The target is the MjaI restriction endonuclease.

Target sequence: MVVNRTFDGYQSEIQTIYGQLEKILKIKIEPAPDEWDRGYNVDYFIKIKNKYIGLQIKPAGYEYITQIINEREQQKKTHKKFTLKYGGEVFYVISITEGKNKIIHNPEVIEKIKKEIEKLKKS

Starting nanobody, numbered sequentially along the chain: QLQLQESGPGLVKPSETLSLTCTVSGGSISNYFYKWGWIRQPPGKGLEWIGHIYYYGFPTYNPSLENRVTISVDTSKNQFSLKLSSVTAADTAVYYCARSESNRRLLESLDYRGQGTLVTVSS

Computed backbone of the complex, before any changes:
């Protein structure tokens, strides 16, 4: 279930994935402008110098990995366009609900994000 | 090699708070691939999951205990803790701290568990 920002009480009870990533990565993560959401399927970004890493956050059920894979293939095209224009890779962060929290289901993505951050800092 | 060790009082009076600490040695608690949790075994019964936490926060609790349980982490001491309030004789059990992979249930993926400590609730 998607909860919009005007539902602040509900948001304070459910931790957000980008907040977890900010704590793990110790770096600012910002919501993407509407153009990036609609045009590139980018929900959040990390700015490194003059380049941008994109994040797309998707909820997933345990049983529907195939549906996520199909969506992912279609969205690769928009993510490639983002990378060509803004310089950074776009990462899929899969969320799953655990009690009252949303947690990162694919924590291996964190290492990939760290590598991209370091790569862009050097370029 | 990683070791987990429970510490705390073995006798707690009814209505008081049970307080235990798990000290992690031989490795770091600050690892996003793992979660840290508490389980217990009442006399003559099976294991019961109490809750778990990630080193960066975000605890999840057994709904049957949620109103009385707090799990917290102190990364500077490489420790995490359990507080269970308003105890009764039904809370008498052997309490274990444990580590599990982030994307698996604590009881199903016990790669490291402490030796356990008996806590008796009695007048």

All structures and binding effects described here are inferred by computation, not observed in experiments.

The mutant P59→L + T60→S + N103→F ranks worse than the starting design, which remains the incumbent. Before the swaps, P59 in the binder's CDR2 makes a backbone hydrogen bond to target N101, and T60 packs against target E98 while hydrogen bonding to its side chain and backbone. N103, in CDR3, only grazes target H105. The mutant cannot be placed reliably on the target, so the contacts do not reveal which swap is responsible.

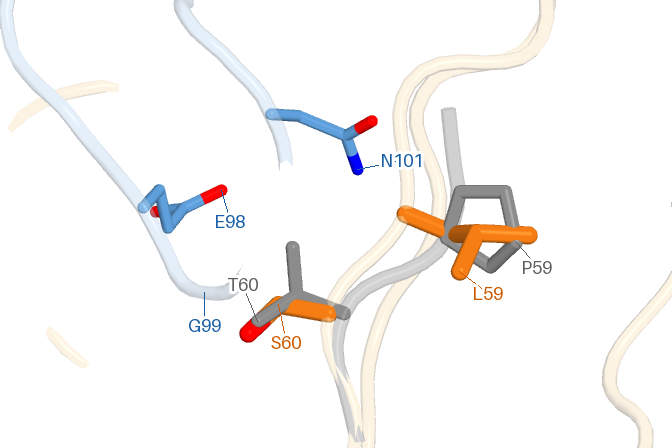
T60→S and P59→L laid onto the incumbent's pose near target E98, G99 and N101, with old side chains in gray, new ones in orange and target residues in blue. Dashes in these pictures mark polar contacts in a single prediction; the text counts only contacts that most of the models share.

With H52→N alone, computed binding goes down. The CDR2 histidine hydrogen bonds to target E98 and rests against it, whereas the mutant has no well-defined pose. Asparagine can also donate a hydrogen bond, but it is shorter and has no ring, so it may fail to meet the glutamate from this position.

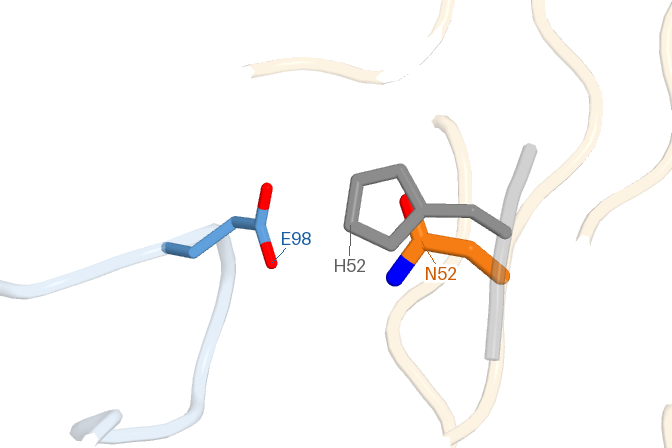
The H52→N swap beside target E98.

F58→V + P59→T + T60→N, a run of neighboring swaps in CDR2, ranks better and becomes the incumbent. Valine keeps the phenylalanine's packing against target Q20 and N101 but gives up Q15. T59 retains the bond to target N101, which uses the backbone and so does not require proline. N60 still lies against target E98 but no longer hydrogen bonds to it. These losses do not explain the gain. Less bulk at position 58 may help, although that swap is not isolated here.

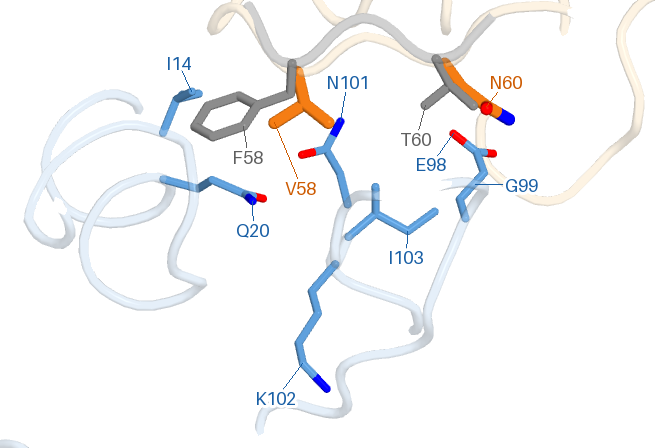
F58→V and T60→N among target residues including I14, Q20, E98 and N101.

The predicted effect of Y56→S + V58→F is strongly negative. In the incumbent, Y56 of CDR2 lies along target helix residues Q20, K23 and I24 and makes a backbone hydrogen bond to K23, while V58 touches target Q20 and N101. No dependable pose emerges for the mutant. Serine is probably too small to cover the helix as the ring does, and the bulk restored at position 58 may add to the cost.

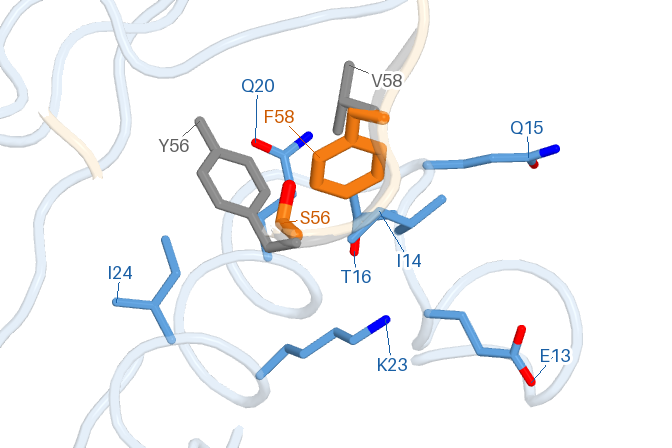
Y56→S and V58→F superimposed on the incumbent's pose, near target I14, Q15, Q20, K23 and I24.

Y32→H + H52→Y + Y55→T ranks far worse. The incumbent's Y32, in CDR1, packs against target I24, I110 and E111 and hydrogen bonds to E111. In CDR2, H52 bonds to target E98, and Y55 only brushes target I24. The mutant's placement is uncertain. Histidine at 32 would offer the isoleucines less nonpolar surface, and tyrosine at 52 could crowd E98, but these possibilities cannot be separated.

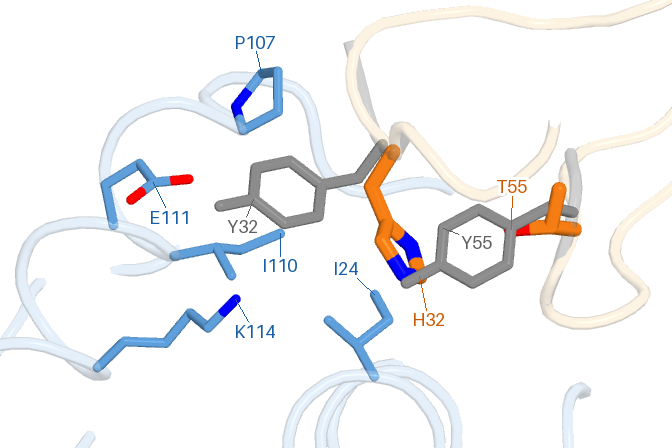
Y32→H and Y55→T laid onto the incumbent's pose, with target I24, P107, I110, E111 and K114.

Computed binding goes up with N60→T + R105→P, and both swaps are carried forward. Where asparagine only packs against target E98, the restored threonine also hydrogen bonds to it, a hydroxyl being a natural partner for a carboxylate. Binder position 105, in CDR3, has no persistent target contact as either arginine or proline. The regained bond is the visible explanation, though proline might also contribute by stiffening its loop.

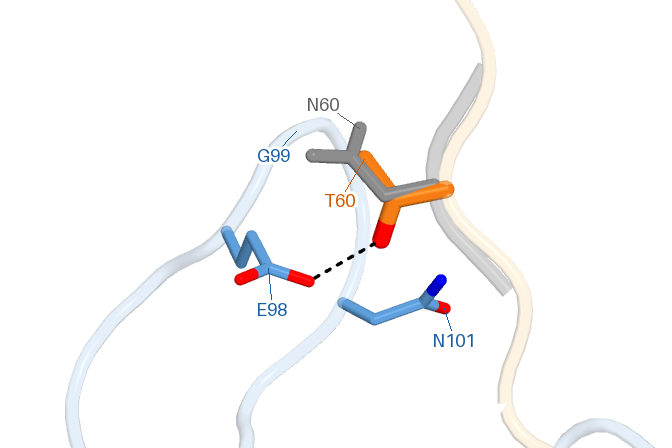
The N60→T swap next to target E98, G99 and N101.

For F33→V + T60→K, computed binding goes down sharply. The incumbent's F33, in CDR1, covers P107, E108 and E111 on a target helix, and its T60 bonds to target E98. The mutant settles into no reliable pose. Valine probably covers less of the helix, and lysine, despite a charge that complements glutamate, may be too long for the space threonine occupies.

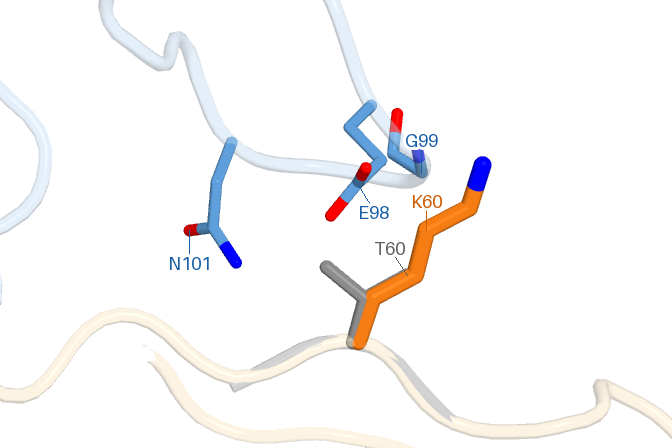
T60→K overlaid on the incumbent's pose beside target E98, G99 and N101.

The single swap V58→L has a positive predicted effect and gives the new incumbent. Valine at this stage contacts target I14, Q20 and N101; leucine keeps I14 and N101 and exchanges Q20 for Q15. Elsewhere, binder T60 gains a hydrogen bond to target N101 and binder N103 gains one to the backbone of target H105, while binder Y54 stops packing against target E98. Leucine reaches farther than valine without the breadth of an aromatic ring, which may let the surrounding interface seat more closely.

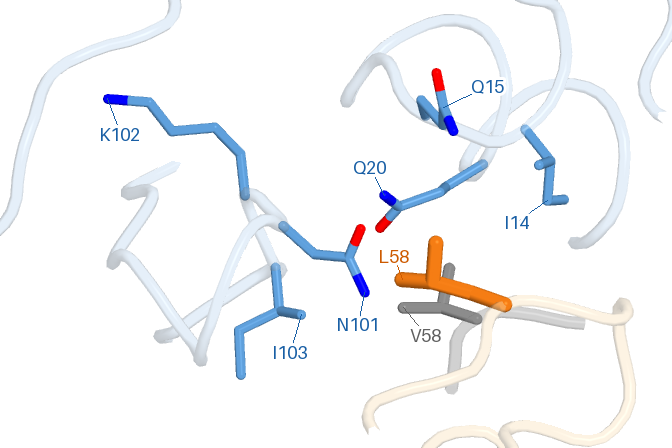
V58→L surrounded by target residues including I14, Q15, Q20 and N101.

The mutant Y32→V + L58→F + L110→I ranks far worse. V32 still touches target I24 and I110 but loses both the packing and the hydrogen bond with E111. F58 trades target I14 for Q20 and I103, and binder position 110 has no lasting contact before or after. Binder Y56 gains a hydrogen bond to target Q20, but T59 loses its bond to target N101 and T60 its packing against target E98. The missing tyrosine, a CDR2 nudged by the larger residue at 58, or both could account for the drop.

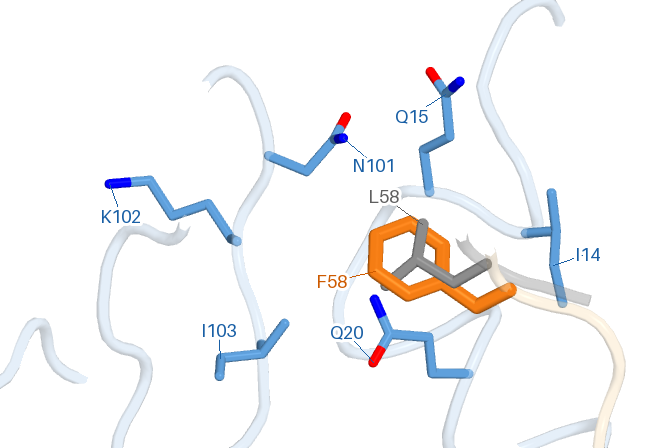
L58→F shown with target I14, Q15, Q20, N101 and I103.

K35→Q on its own sends computed binding down steeply. This CDR1 lysine forms a salt bridge with target E98, and with glutamine in its place the binder has no clear position on the target. Glutamine is polar but shorter and neutral, which suggests that E98 needs a positive charge within reach.

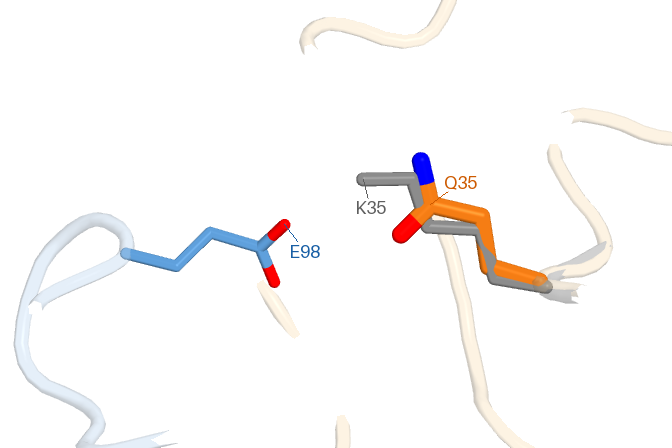
K35→Q placed on the incumbent's pose, facing target E98.

Y56→F + N103→Y has a strongly negative predicted effect. F56 preserves packing against target I14, Q20 and I24 but loses K23. Y103 gives up the asparagine's packing and hydrogen bond at target H105 and only skims target I103. New packing of binder Y32 against target P107, and of binder Y54 against target E98, does not compensate. The hydroxyl at 56 and the amide at 103 may each matter, but neither is removed alone.

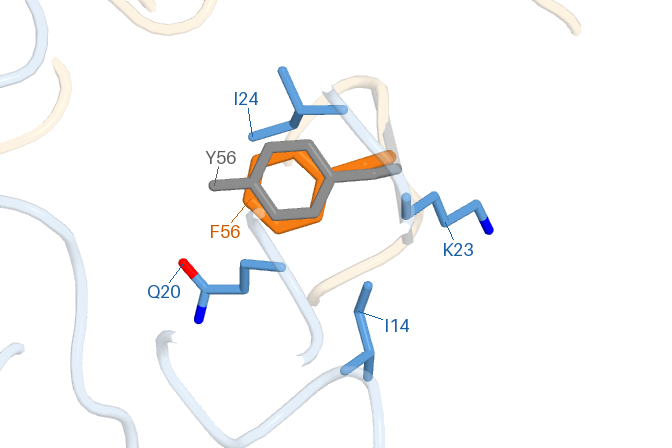
The Y56→F swap against target I14, Q20, K23 and I24.

With F33→W + Y56→W + S102→D, the design ranks far worse. In the incumbent, F33 sits on target P107, E108 and E111, and Y56 on target I14, Q20, K23 and I24. S102 of CDR3 makes only glancing contact with target E98, I103 and P107. The mutant's pose is unresolved. Tryptophan may be too large at either aromatic site, and aspartate could be repelled by E98.

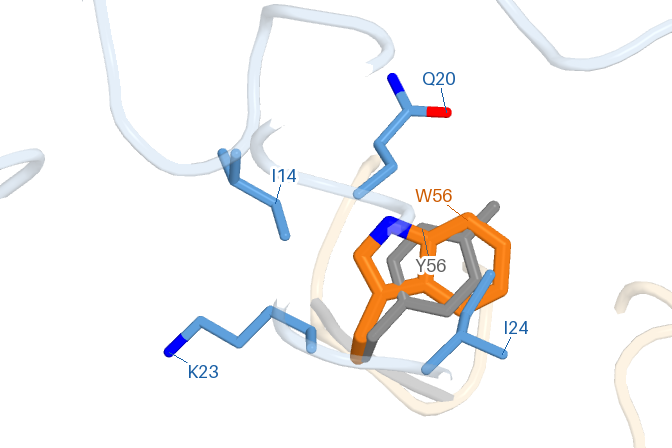
Y56→W laid onto the incumbent's pose among target I14, Q20, K23 and I24.

Computed binding goes down by a wide margin for Y56→N. The tyrosine spans target I14, Q20, K23 and I24, and no trustworthy pose is found once it is replaced. Because the swap is made alone, the result can be assigned to position 56. A small polar amide is probably a poor match for a surface built from isoleucines and the aliphatic stems of glutamine and lysine.

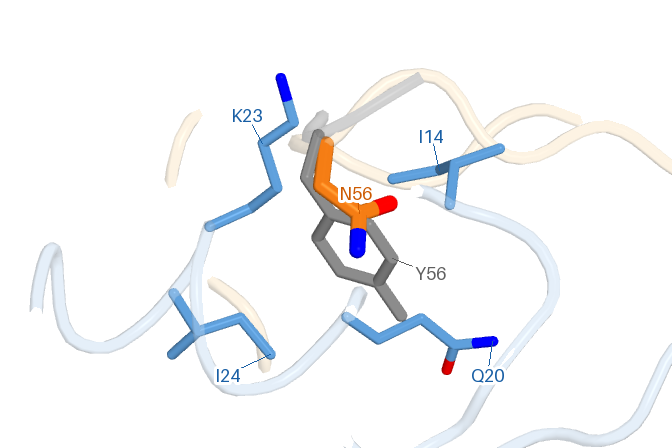
Y56→N superimposed on the incumbent's pose, with target I14, Q20, K23 and I24.

F33→Y + N103→G ranks far worse than the incumbent. Y33 keeps target P107 but loses E108 and E111. G103 no longer bonds to target H105 and has only faint contact with target I96, E98 and I103. The changes extend to target E98, which gains packing from binder Y54 but loses it from H52 and T60, along with the T60 hydrogen bond. Either swap may shift the binder enough to loosen its hold on this glutamate.

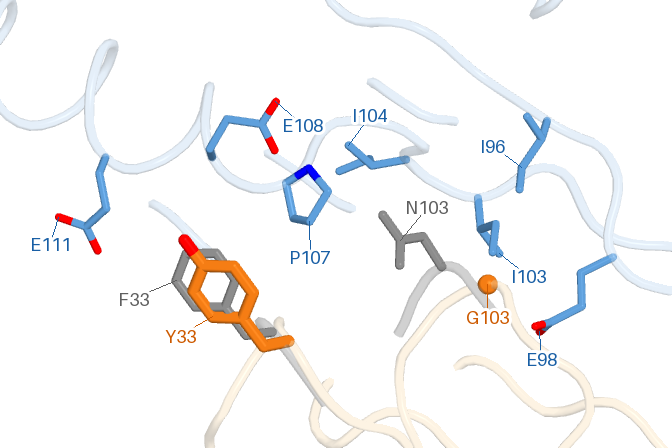
F33→Y and N103→G near target residues including I96, E98, I103, P107, E108 and E111.

For L58→T + N103→L, the predicted effect is large and negative. The swaps replace the leucine that meets target I14, Q15 and N101 and the asparagine that bonds to the backbone of target H105. The mutant cannot be positioned with confidence. Threonine is shorter and more polar than leucine, and a leucine side chain at 103 cannot hydrogen bond, so both sites plausibly suffer.

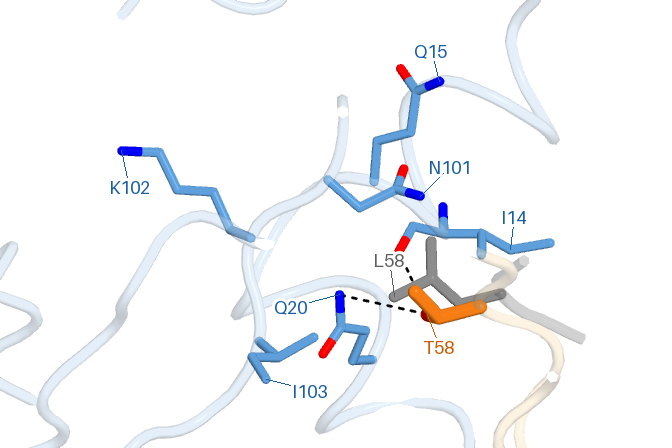
The L58→T swap near target I14, Q15, Q20 and N101.

Y32→R + F33→P + L58→I ranks far worse. The binder is modelled in a different pose, with the old contacts of Y32 and F33 around target E111 gone. R32 finds no steady partner, the new proline touches the target's own P33, and I58 meets target P33, W36 and F45 in place of I14, Q15 and N101. Losing both CDR1 rings may release the original site, so the result says little about how isoleucine would fit there.

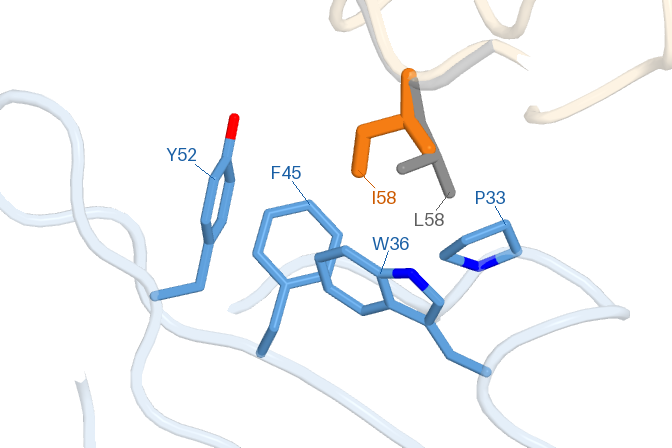
L58→I with the incumbent laid onto the mutant's pose, beside target P33, W36, F45 and Y52.

With the CDR2 swaps Y54→W + Y56→I + L58→S, computed binding goes down heavily. Y54 hydrogen bonds to target E98 and packs against target I103, whereas W54 lies on target Q20 and I24. I56 retains only target K23, and S58 replaces the leucine's packing with a hydrogen bond to target N101. Binder H52 also loses its packing against target E98, and framework E66 its salt bridge to target K100. The new contacts appear to be a poor exchange for those lost.

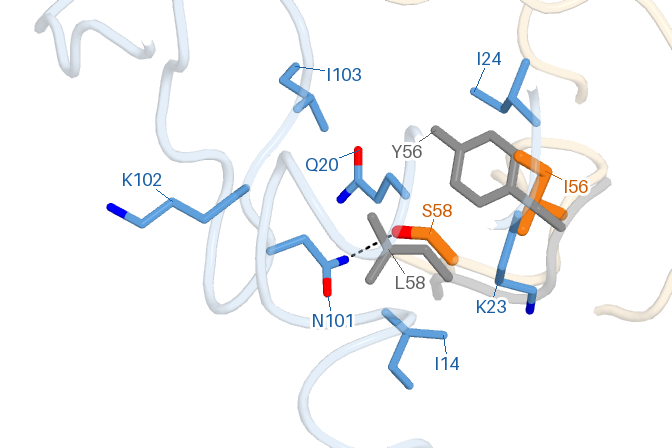
Y56→I and L58→S among target residues including I14, Q20, K23, I24 and N101.

The predicted effect of Y32→R + H52→W + Y56→I is strongly negative. The swaps remove the tyrosine on target I24, I110 and E111, the histidine bonded to target E98, and the tyrosine across target I14, Q20, K23 and I24. No credible pose results. Arginine could in principle pair with E111, but it lacks tyrosine's nonpolar ring, and tryptophan may crowd E98. The loss cannot be assigned to any one swap.

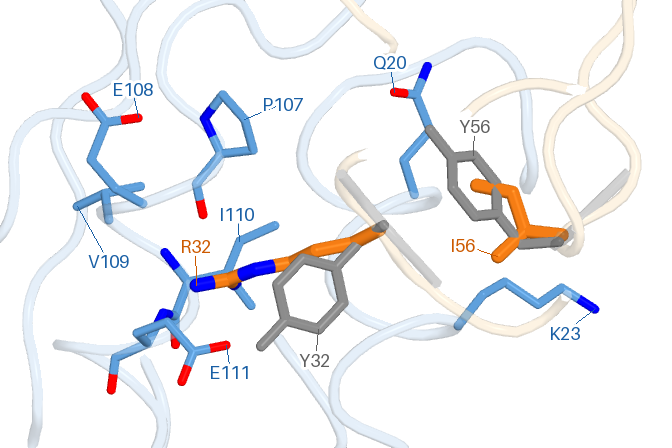
Y32→R and Y56→I overlaid on the incumbent's pose, near target residues including Q20, K23, I110 and E111.

The best design overall is the incumbent established by V58→L. It differs from the start by F58→L + P59→T + R105→P, ranks far better than the start, and has a confidently predicted interface.

Final sequence: QLQLQESGPGLVKPSETLSLTCTVSGGSISNYFYKWGWIRQPPGKGLEWIGHIYYYGLTTYNPSLENRVTISVDTSKNQFSLKLSSVTAADTAVYYCARSESNRPLLESLDYRGQGTLVTVSS

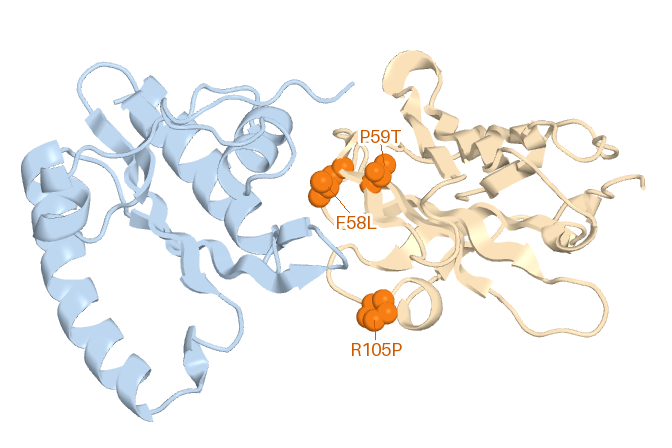
The whole final complex, with the target in pale blue, the binder in pale orange and the side chains that differ from the start as orange spheres.

The predictions favor a binder that surrounds target E98 with a positive charge and hydrogen bond donors: lysine at 35, histidine at 52, tyrosine at 54 and threonine at 60. Single swaps support K35 and H52 directly, while the case for Y54 and T60 rests on contacts and combined swaps. Further polar contacts in the favored design join the binder's T59 backbone and T60 to target N101, binder E66 to target K100, and binder N103 to the backbone of target H105. Every mutant that replaces N103 ranks worse, though each also carries other swaps.

Against the target's helices, the predictions favor aromatic side chains of a particular size: tyrosine at binder position 56 across target Q20, K23 and I24, tyrosine at 32 on target I24, I110 and E111, and phenylalanine at 33 over target P107, E108 and E111. Of these, only position 56 is tested alone. At binder position 58, between target I14, Q15 and N101, they favor a medium-sized aliphatic residue, with leucine ranking better than valine in a direct comparison.

The clearest changes to avoid, as computed, are neutralizing K35 and replacing H52 or Y56 with a small amide. With less certainty, because the swaps come in combination, the predictions also disfavor removing or altering the CDR1 rings, putting tryptophan at 52, 54 or 56, and placing an aromatic or small polar side chain at 58.